Designing a minibinder against a CARD domain-containing protein

The target is a CARD domain-containing protein from Percomorphaceae, possibly a single domain of it: ELKSKGKENKQKDKNIHFVECHRAALINRVSETGAILDKLREKDLISDENYDNVRGFKTTRNQMREILKIVTTKKGKDALYEILKGMKSLRPLMSELQGSQ

The starting design is a 70-residue minibinder: MKSIFEAIAENFLKFAKYASLEEIEIGKNMLISILKYIKKKANLSEDEIQDADDAITTIKIIVESLKENQ

Modelled complex:
Amino acid sequence: ELKSKGKENKQKDKNIHFVECHRAALINRVSETGAILDKLREKDLISDENYDNVRGFKTTRNQMREILKIVTTKKGKDALYEILKGMKSLRPLMSELQGSQ
Amino acid sequence: MKSIFEAIAENFLKFAKYASLEEIEIGKNMLISILKYIKKKANLSEDEIQDADDAITTIKIIVESLKENQ
């Protein structure tokens, strides 16, 4: 059976991380960036310098953009996803984004 | 409220899930060109311009992520 979809014979890396593929929605609709930053620092996923730099941006949209620039590893992105999933206030957004796949 | 630009990025994601990397690169270039044209020709507010730029950046990141996973 030919399982290739287009030119990628291996097809094992089609996954795009949730936080990357829904970047525009996260930037536009997440206001809880302070809490997210606190949790990232608690998990040692960002430095105190990064925490302070991101907090310096005046809008939550800019803060989320910077969080997504800093969190580049799979470990960090997985942690960010779990933080988002665990925040009660974000449950409607997270349900919407997961259902749009 | 989801903006039209946020929706464009979400629809690009749906396309990218089953397209080849070659098709994804072509689709990215075409869609980014269209978005840049809209920014020049439409009377967009500053917020709408930011939304369009977020969509452009998101599309680029999606493509780069797929390339890095190869």
């Amino acid at each position: 059976e030919l399982k290739s979809k287009g030119k990628e014979n291996k097809q094992k890396d089609k996954n795009i991380h949730f936080v990357e593929c829904h970047r525009a929605a996260l930037i536009n609709r997440v206001s809880e960036t302070g809490a997210i930053l606190d949790k990232l620092r608690e998990k040692d996923l960002i430095s105190d310098e990064n925490y302070d730099n991101v907090r310096g941006f005046k809008t939550t949209r800019n803060q989320m953009r910077e969080i997504l620039k800093i969190v580049t590893t799979k470990k960090g992105k997985d942690a960010l996803y779990e933080i988002l999933k665990g925040m009660k206030s974000l449950r409607p957004l997270m349900s919407e984004l997961q259902g749009s796949q | 409220m989801k903006s039209i630009f946020e929706a464009i990025a979400e629809n690009f994601l749906k396309f990218a899930k089953y397209a080849s990397l070659e098709e994804i690169e072509i689709g990215k270039n075409m869609l980014i060109s269209i978005l840049k044209y809209i920014k020049k020709k439409a009377n967009l507010s500053e917020d709408e311009i930011q939304d369009a730029d977020d969509a452009i950046t998101t599309i680029k990141i999606i493509v780069e992520s797929l390339k890095e996973n190869q």

The site is mostly helical. It takes in target residues from Glu20 to Arg29, along with Arg61, Arg65, Lys77 and a patch around Ser100, and is bordered by loop residues Lys14, Asn15, Ile16 and Gln101. All structures and outcomes here are computed predictions, untested by experiment. Each round alters the current lead, the best design so far. At first that is the starting design, which has no reliable placement on the target.

Problem 1. K14Q alters the binder's helix 1 and Q70Y its tail, where neither original residue has dependable contacts. How does the variant rank?

Solution. It ranks lower, and the starting design stays. The binder's placement is still uncertain, so contacts cannot explain the drop.

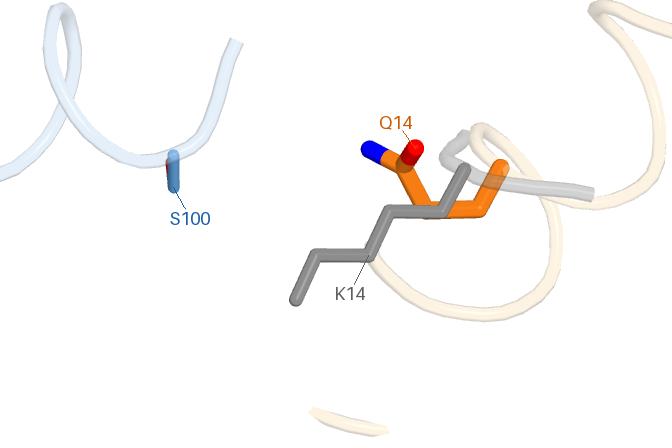
K14Q near target Ser100, with the old side chain gray, the new one orange and the target residue blue. The close-ups each come from a single predicted structure, whose polar contacts are dashed; the description keeps to bonds found in a majority of the models.

Problem 2. L13Y in helix 1 comes with N69Q in helix 3, again at positions without established partners. What happens to predicted affinity?

Solution. It rises sharply, and both changes are carried forward. The binder now has a defined position: its Tyr13 rests against target Ile16 and Cys21, while its Gln69 lies against target Lys14 and hydrogen-bonds to the backbone of target Asn15. A broad ring on a nonpolar patch and a longer amide reaching the loop could both help, though their effects cannot be separated.

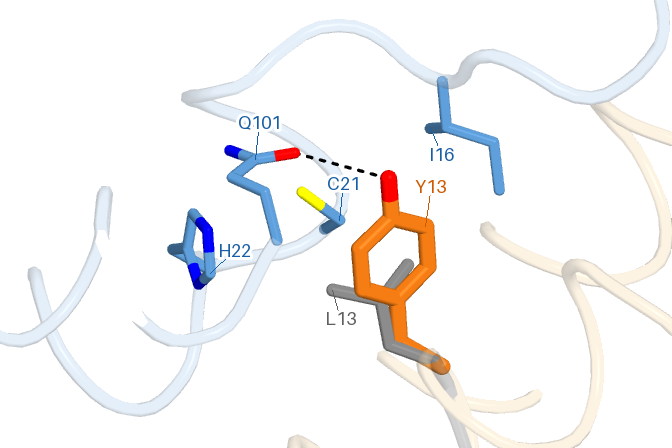
L13Y with target Ile16, Cys21, His22 and Gln101.

Problem 3. Binder Ala9 in helix 1 grazes target Ala24, and binder Gln50 in helix 3 grazes target Arg61 and Arg65. What do A9F and Q50F do?

Solution. The pair is predicted to be strongly deleterious and is dropped. The binder loses its defined position, perhaps because one or both rings are too bulky for the space available.

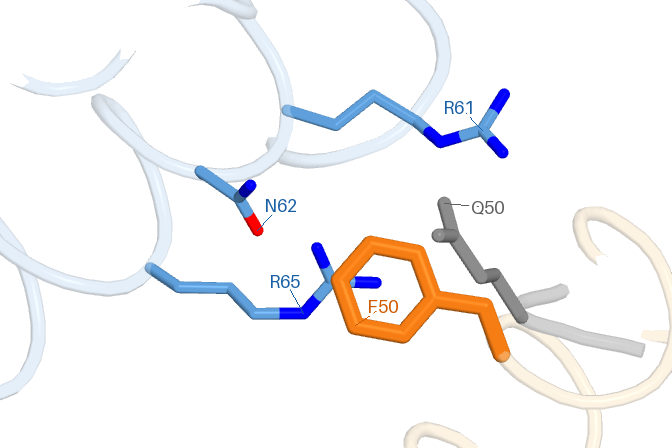
Q50F with target Arg61, Asn62 and Arg65.

Problem 4. Binder Glu6 in helix 1 touches target Ala24 and Ala25, hydrogen-bonds to target Asn28 and forms a salt bridge with target Arg29. Binder Ile62 in helix 3 meets target Ile16 and Cys21. How do E6Y and I62W fare?

Solution. They rank far lower than the current lead, and the binder cannot be placed reliably. Large aromatic groups may crowd surfaces that already fit closely.

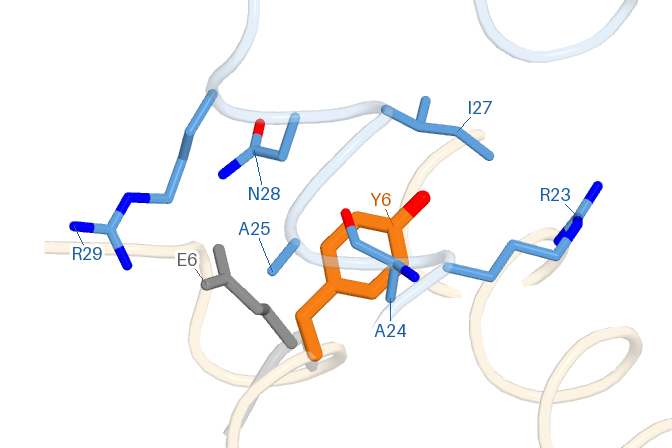
E6Y, with the variant overlaid on the earlier design's pose, near target Ala24, Ala25, Asn28 and Arg29.

Problem 5. E10D shortens a helix 1 side chain that hydrogen-bonds to target His22. A19Y enlarges a loop residue that has a backbone hydrogen bond with target Lys14. What is the expected effect?

Solution. Predicted affinity falls steeply. Binder Asp10 only brushes target His22 and its surroundings, and binder Tyr19 hardly reaches target Lys14. Binder Gln50 gains a hydrogen bond to target Arg61, but binder Lys17 and Ile62 lose contacts. Aspartate may be too short for the histidine, although the tyrosine could share the blame.

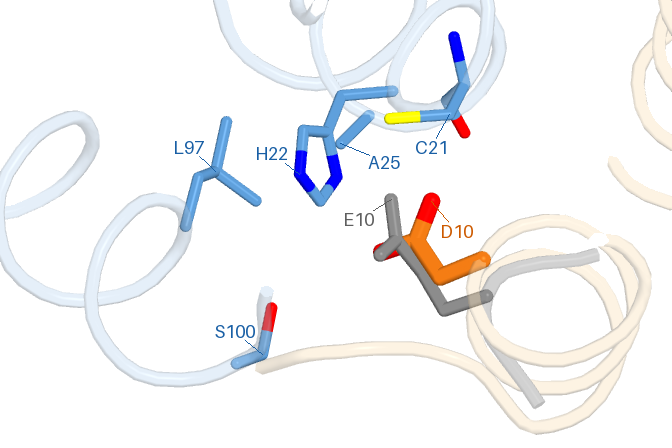
E10D with target Cys21, His22, Ala25 and Leu97.

Problem 6. Binder Asp54 in helix 3 forms salt bridges with target Arg61 and Arg65, touches target Ile27 and has a backbone hydrogen bond with target Arg23. What follows from D54S?

Solution. This change alone is predicted to weaken binding greatly, and no dependable arrangement remains. The likely reason is that serine offers no negative charge to the cluster of target arginines.

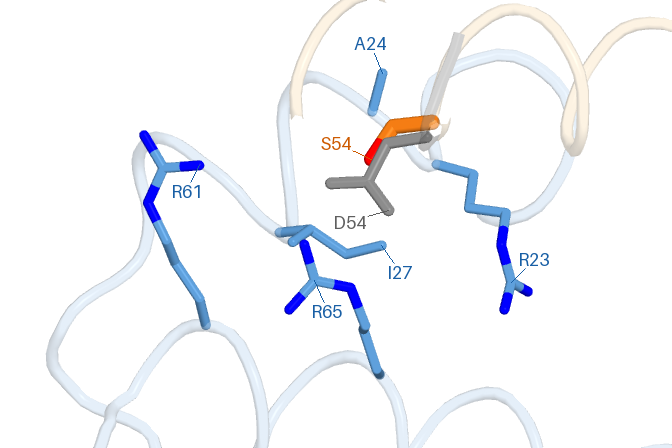
D54S with target Arg23, Ile27, Arg61 and Arg65.

Problem 7. Binder Ser3, in a loop, lightly touches target Asn28, and binder Thr57 in helix 3 lies against target Arg23. Where do S3A and T57I rank?

Solution. They rank lower and are not kept. Binder Ala3 has no stable partner, while binder Ile57 still meets target Arg23. Binder Lys2 loses its salt bridge to target Glu96, which may outweigh the new packing of binder Gln50 and Asp54 against target Arg65.

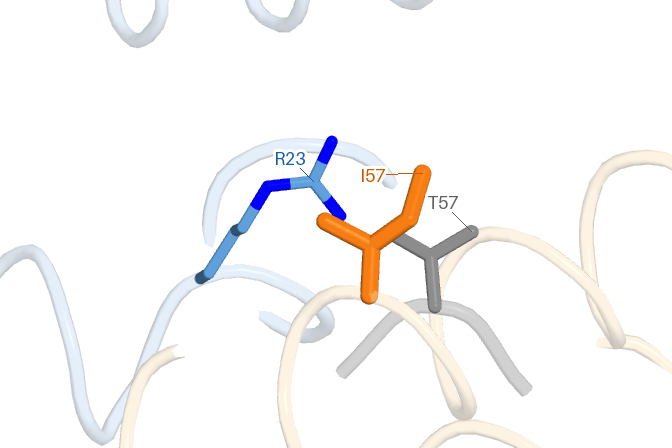
T57I beside target Arg23.

Problem 8. D54Q puts a longer, neutral amide in place of the binder aspartate that pairs with target Arg61 and Arg65. How does it compare with the current lead?

Solution. It ranks far lower, with the binder's position unresolved. Since a short and a long polar replacement both do poorly, the charge of binder Asp54 is probably what matters.

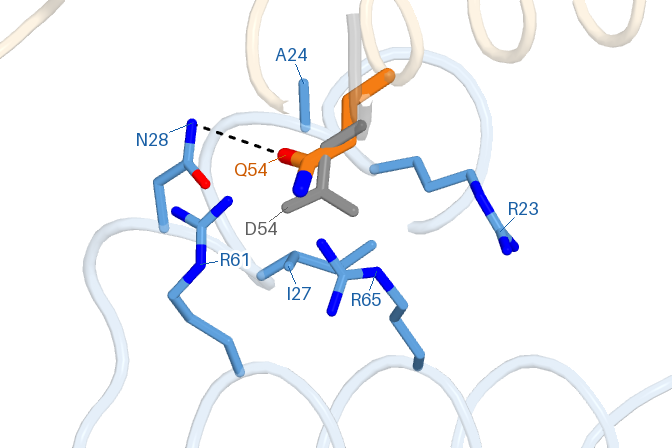
D54Q with target Arg23, Asn28, Arg61 and Arg65.

Problem 9. Binder Lys17 in helix 1 hydrogen-bonds to the backbone of target Gln101, and binder Gln69 engages target Lys14 and Asn15. What do K17D and Q69Y do?

Solution. Together they are predicted to be highly deleterious. Binder Asp17 sits near target Asp13, where like charges may repel. Binder Tyr69 touches target Asn15 without the former hydrogen bond, another possible cost.

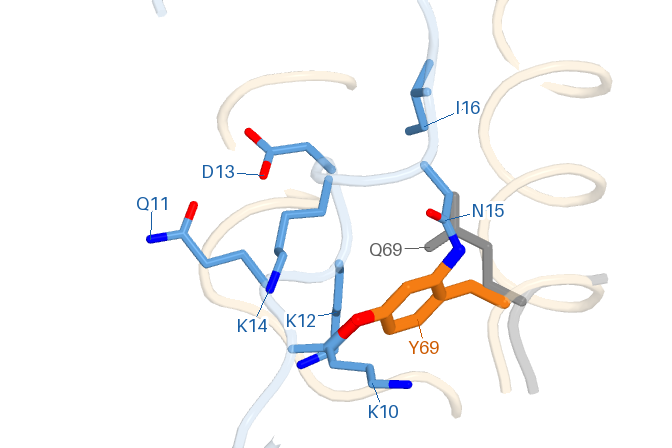
Q69Y beside the target stretch from Lys10 to Ile16.

Problem 10. Q69K alone replaces the binder glutamine that rests on target Lys14 and bonds to the backbone of target Asn15. Does predicted affinity move?

Solution. It stays about level, and the current lead keeps Gln69. Binder Lys69 lies against target Asn15 with no hydrogen bond, suggesting that this bond is dispensable.

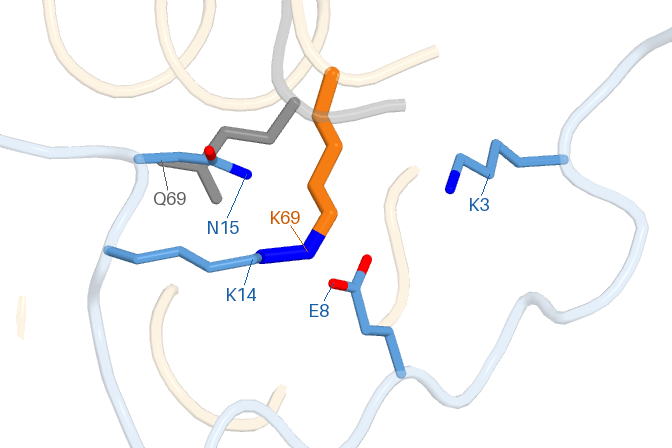
Q69K, with the old binder overlaid on the new pose, near target Lys3, Glu8, Lys14 and Asn15.

Problem 11. Binder Ala16 in helix 1 makes only glancing contact with target Lys14. What is the effect of A16L?

Solution. The change is predicted to be roughly neutral and is not adopted. Binder Leu16 has a backbone hydrogen bond with target Lys14, but its larger side chain appears to add no useful packing.

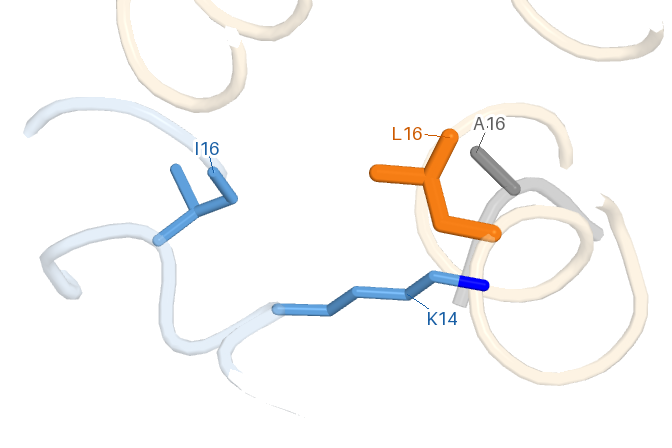
A16L with target Lys14 and Ile16.

Problem 12. Y13D replaces the binder ring lying on target Ile16 and Cys21, and Q69E puts an acid where glutamine meets target Lys14 and Asn15. How does this round turn out?

Solution. The variant ranks far lower and has no trustworthy placement. A small charged group is probably a poor cover for the nonpolar patch, though Q69E may also contribute.

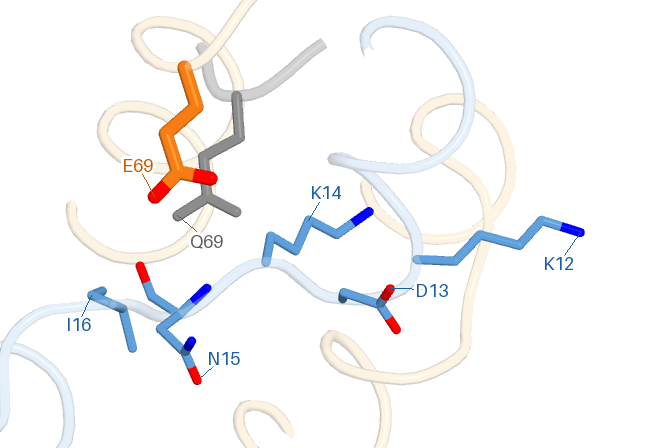
Q69E with target Asp13, Lys14, Asn15 and Ile16.

Problem 13. E10D shortens the binder's link to target His22, while Y13F removes the hydroxyl from the ring on target Ile16 and Cys21. What is predicted?

Solution. Binding is predicted to weaken greatly, and the binder's position becomes uncertain. Both variants containing E10D do badly, which fits a need for glutamate's reach, but neither isolates that change.

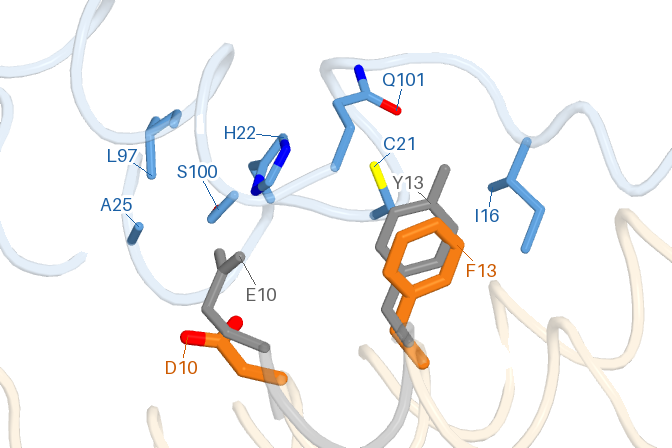
Y13F and E10D with target Ile16, Cys21, His22 and Ala25.

Problem 14. Y13F, at the target's Ile16 and Cys21 patch, now comes with S65M. Binder Ser65 in helix 3 just skims target Ile16 and Glu20. How does this pair rank?

Solution. It ranks far lower, again without a reliable placement. The recurrence of Y13F hints that the hydroxyl matters, yet the tyrosine's contacts show no hydrogen bond to explain this, and the methionine may be at fault.

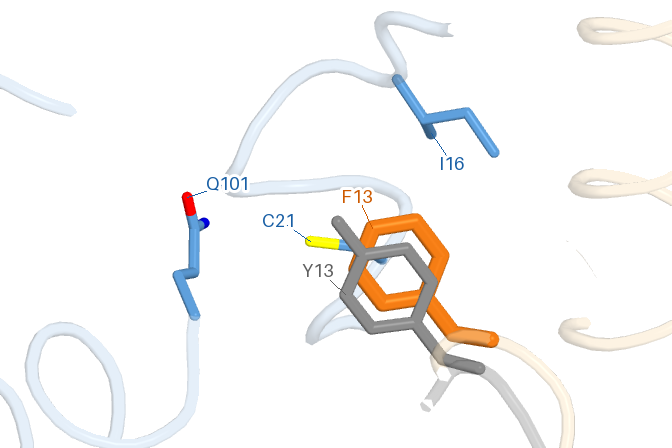
Y13F with target Ile16, Cys21 and Gln101.

Problem 15. S65R puts a long, positive side chain in place of the binder serine that skims target Ile16 and Glu20. What happens?

Solution. The change is predicted to strengthen binding greatly, and it joins L13Y and N69Q in the current lead. Binder Arg65 lies along target Glu20 and forms a salt bridge with it. That pairing apparently outweighs any repulsion from nearby target Lys77.

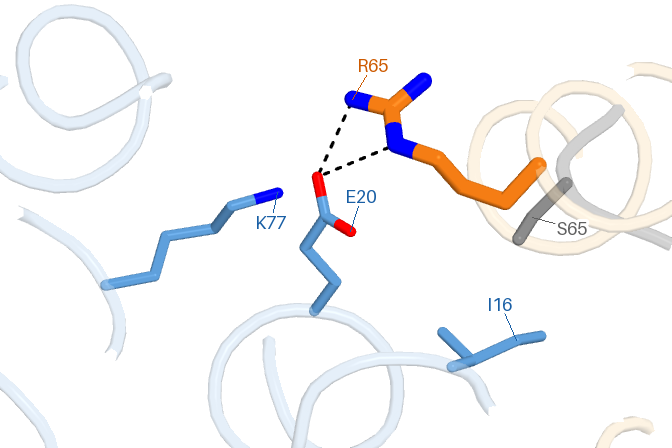
S65R with target Ile16, Glu20 and Lys77.

Problem 16. E6H replaces the binder glutamate that contacts target Ala24, Ala25, Asn28 and Arg29. D47Q neutralizes a helix 3 residue at the fringe of target Arg61. How do they fare?

Solution. Predicted affinity falls a long way. Binder His6 touches target Ala24 and Asn28 but lacks the old salt bridge and hydrogen bond, and binder Gln47 only grazes target Asn28 and Arg61. Packing is also lost between binder Thr58 and target Arg23, and between binder Ile62 and target Cys21, so the pair may disturb how helix 3 sits.

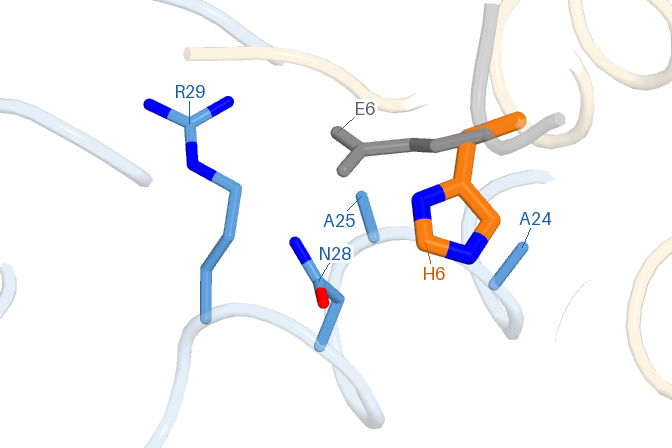
E6H with target Ala24, Ala25, Asn28 and Arg29.

Problem 17. In the current lead, Lys17 has a backbone hydrogen bond with target Lys14, and binder Leu66 in helix 3 nestles against target Lys14 and Ile16. What do K17F and L66A do?

Solution. They are predicted to be strongly deleterious. Binder Phe17 meets target Gln11 instead, and binder Ala66 keeps no lasting contact. Uncovering target Ile16 is a plausible cost, as is losing the binder's lysine.

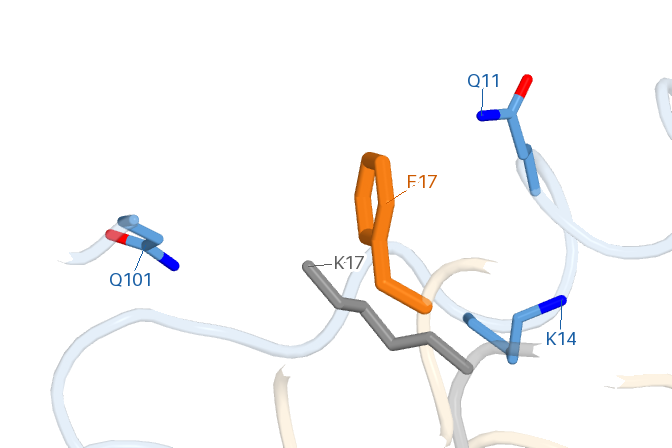
K17F with target Gln11, Lys14 and Gln101.

Problem 18. E6V removes the binder glutamate that lies over target Ala24 and Ala25 and bonds to target Asn28 and Arg29. A16S alters a residue that now has a backbone hydrogen bond with target Lys14. Where does the variant rank?

Solution. It ranks higher and becomes the current lead. Binder Val6 fits against target Ala24, Ala25 and Asn28, while binder Ser16 brushes target Ile16. Binder Tyr13 gains contact with target His22, and binder Gln50 and Asp51 gain hydrogen bonds to target Arg65 and Asn28 respectively, although binder Asp54 loses its bridge to target Arg61. Compact valine may suit the alanine surface and let the helices settle, but A16S could share the credit.

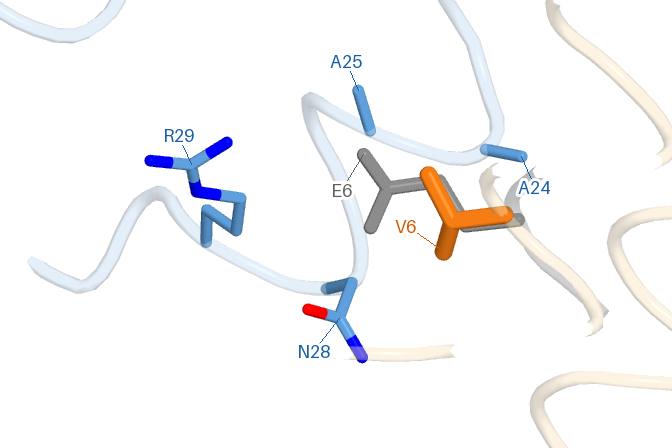
E6V with target Ala24, Ala25, Asn28 and Arg29.

Problem 19. V6L lengthens the binder side chain on target Ala24, Ala25 and Asn28, and K14Q replaces a helix 1 lysine that scarcely reaches target Ser100. What is the result?

Solution. The pair ranks far lower and is discarded. Binder Leu6 keeps the two alanines but loses target Asn28, and binder Gln14 hydrogen-bonds to the backbone of target Ser100. Binder Asp54 regains its bridge to target Arg61, but binder Asp51 and Thr58 lose hydrogen bonds to target Asn28 and Arg23 respectively. Leucine may shift the fit, though K14Q also appears in the lower-ranked variant of round 1.

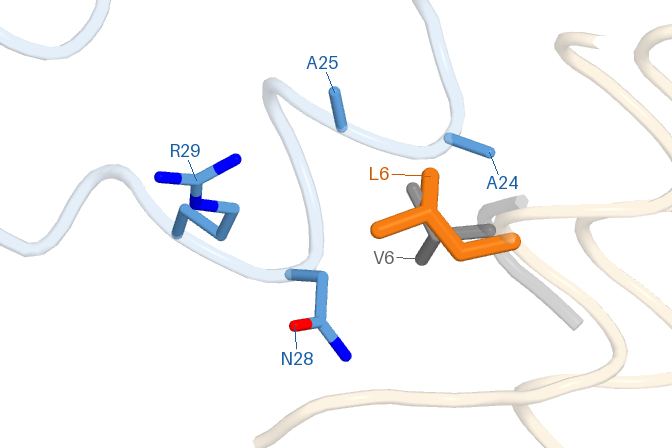
V6L with target Ala24, Ala25, Asn28 and Arg29.

The best design comes from round 18 and carries E6V, L13Y, A16S, S65R and N69Q. It ranks far higher than the start, and its interface is predicted with confidence.

Its sequence is: MKSIFVAIAENFYKFSKYASLEEIEIGKNMLISILKYIKKKANLSEDEIQDADDAITTIKIIVERLKEQQ

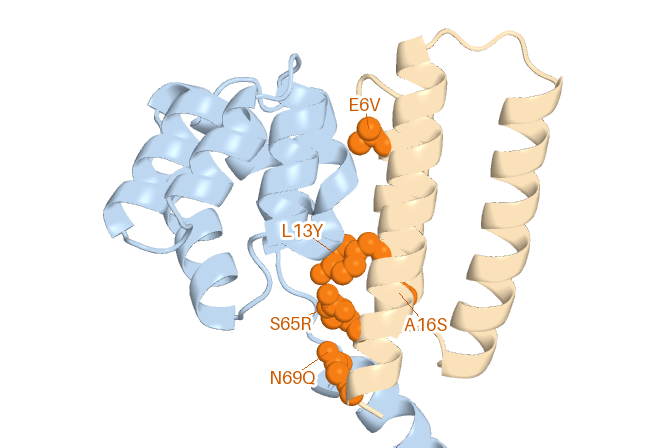
The whole final complex, with the target pale blue, the binder pale orange and side chains that differ from the start as orange spheres.

The predictions favor a binder whose helix 3 matches the target's charges. The clearest evidence, from single changes, supports binder Asp54 among the target arginines, where it finally bridges Arg23 and Arg65, and binder Arg65 opposite target Glu20. Around them, binder Asp51 engages target Asn28 and Arg61, and binder Thr57 and Thr58 lie against target Arg23.

They also favor covering the target's Ile16 and Cys21 patch with binder Tyr13, Ile62 and Leu66. Paired changes suggest, less firmly, that the binder does best with a compact valine at position 6, a glutamate at 10 to reach target His22, and a lysine at 17 for the backbone of target Ser100 and Gln101. Binder positions 16 and 69 tolerate some variety. The predictions argue against neutralizing binder Asp54 and, more tentatively, against replacing binder Tyr13, trimming binder Glu10 or Leu66, placing an acid near target Asp13, or putting bulky rings at binder positions 6, 9, 50 and 62.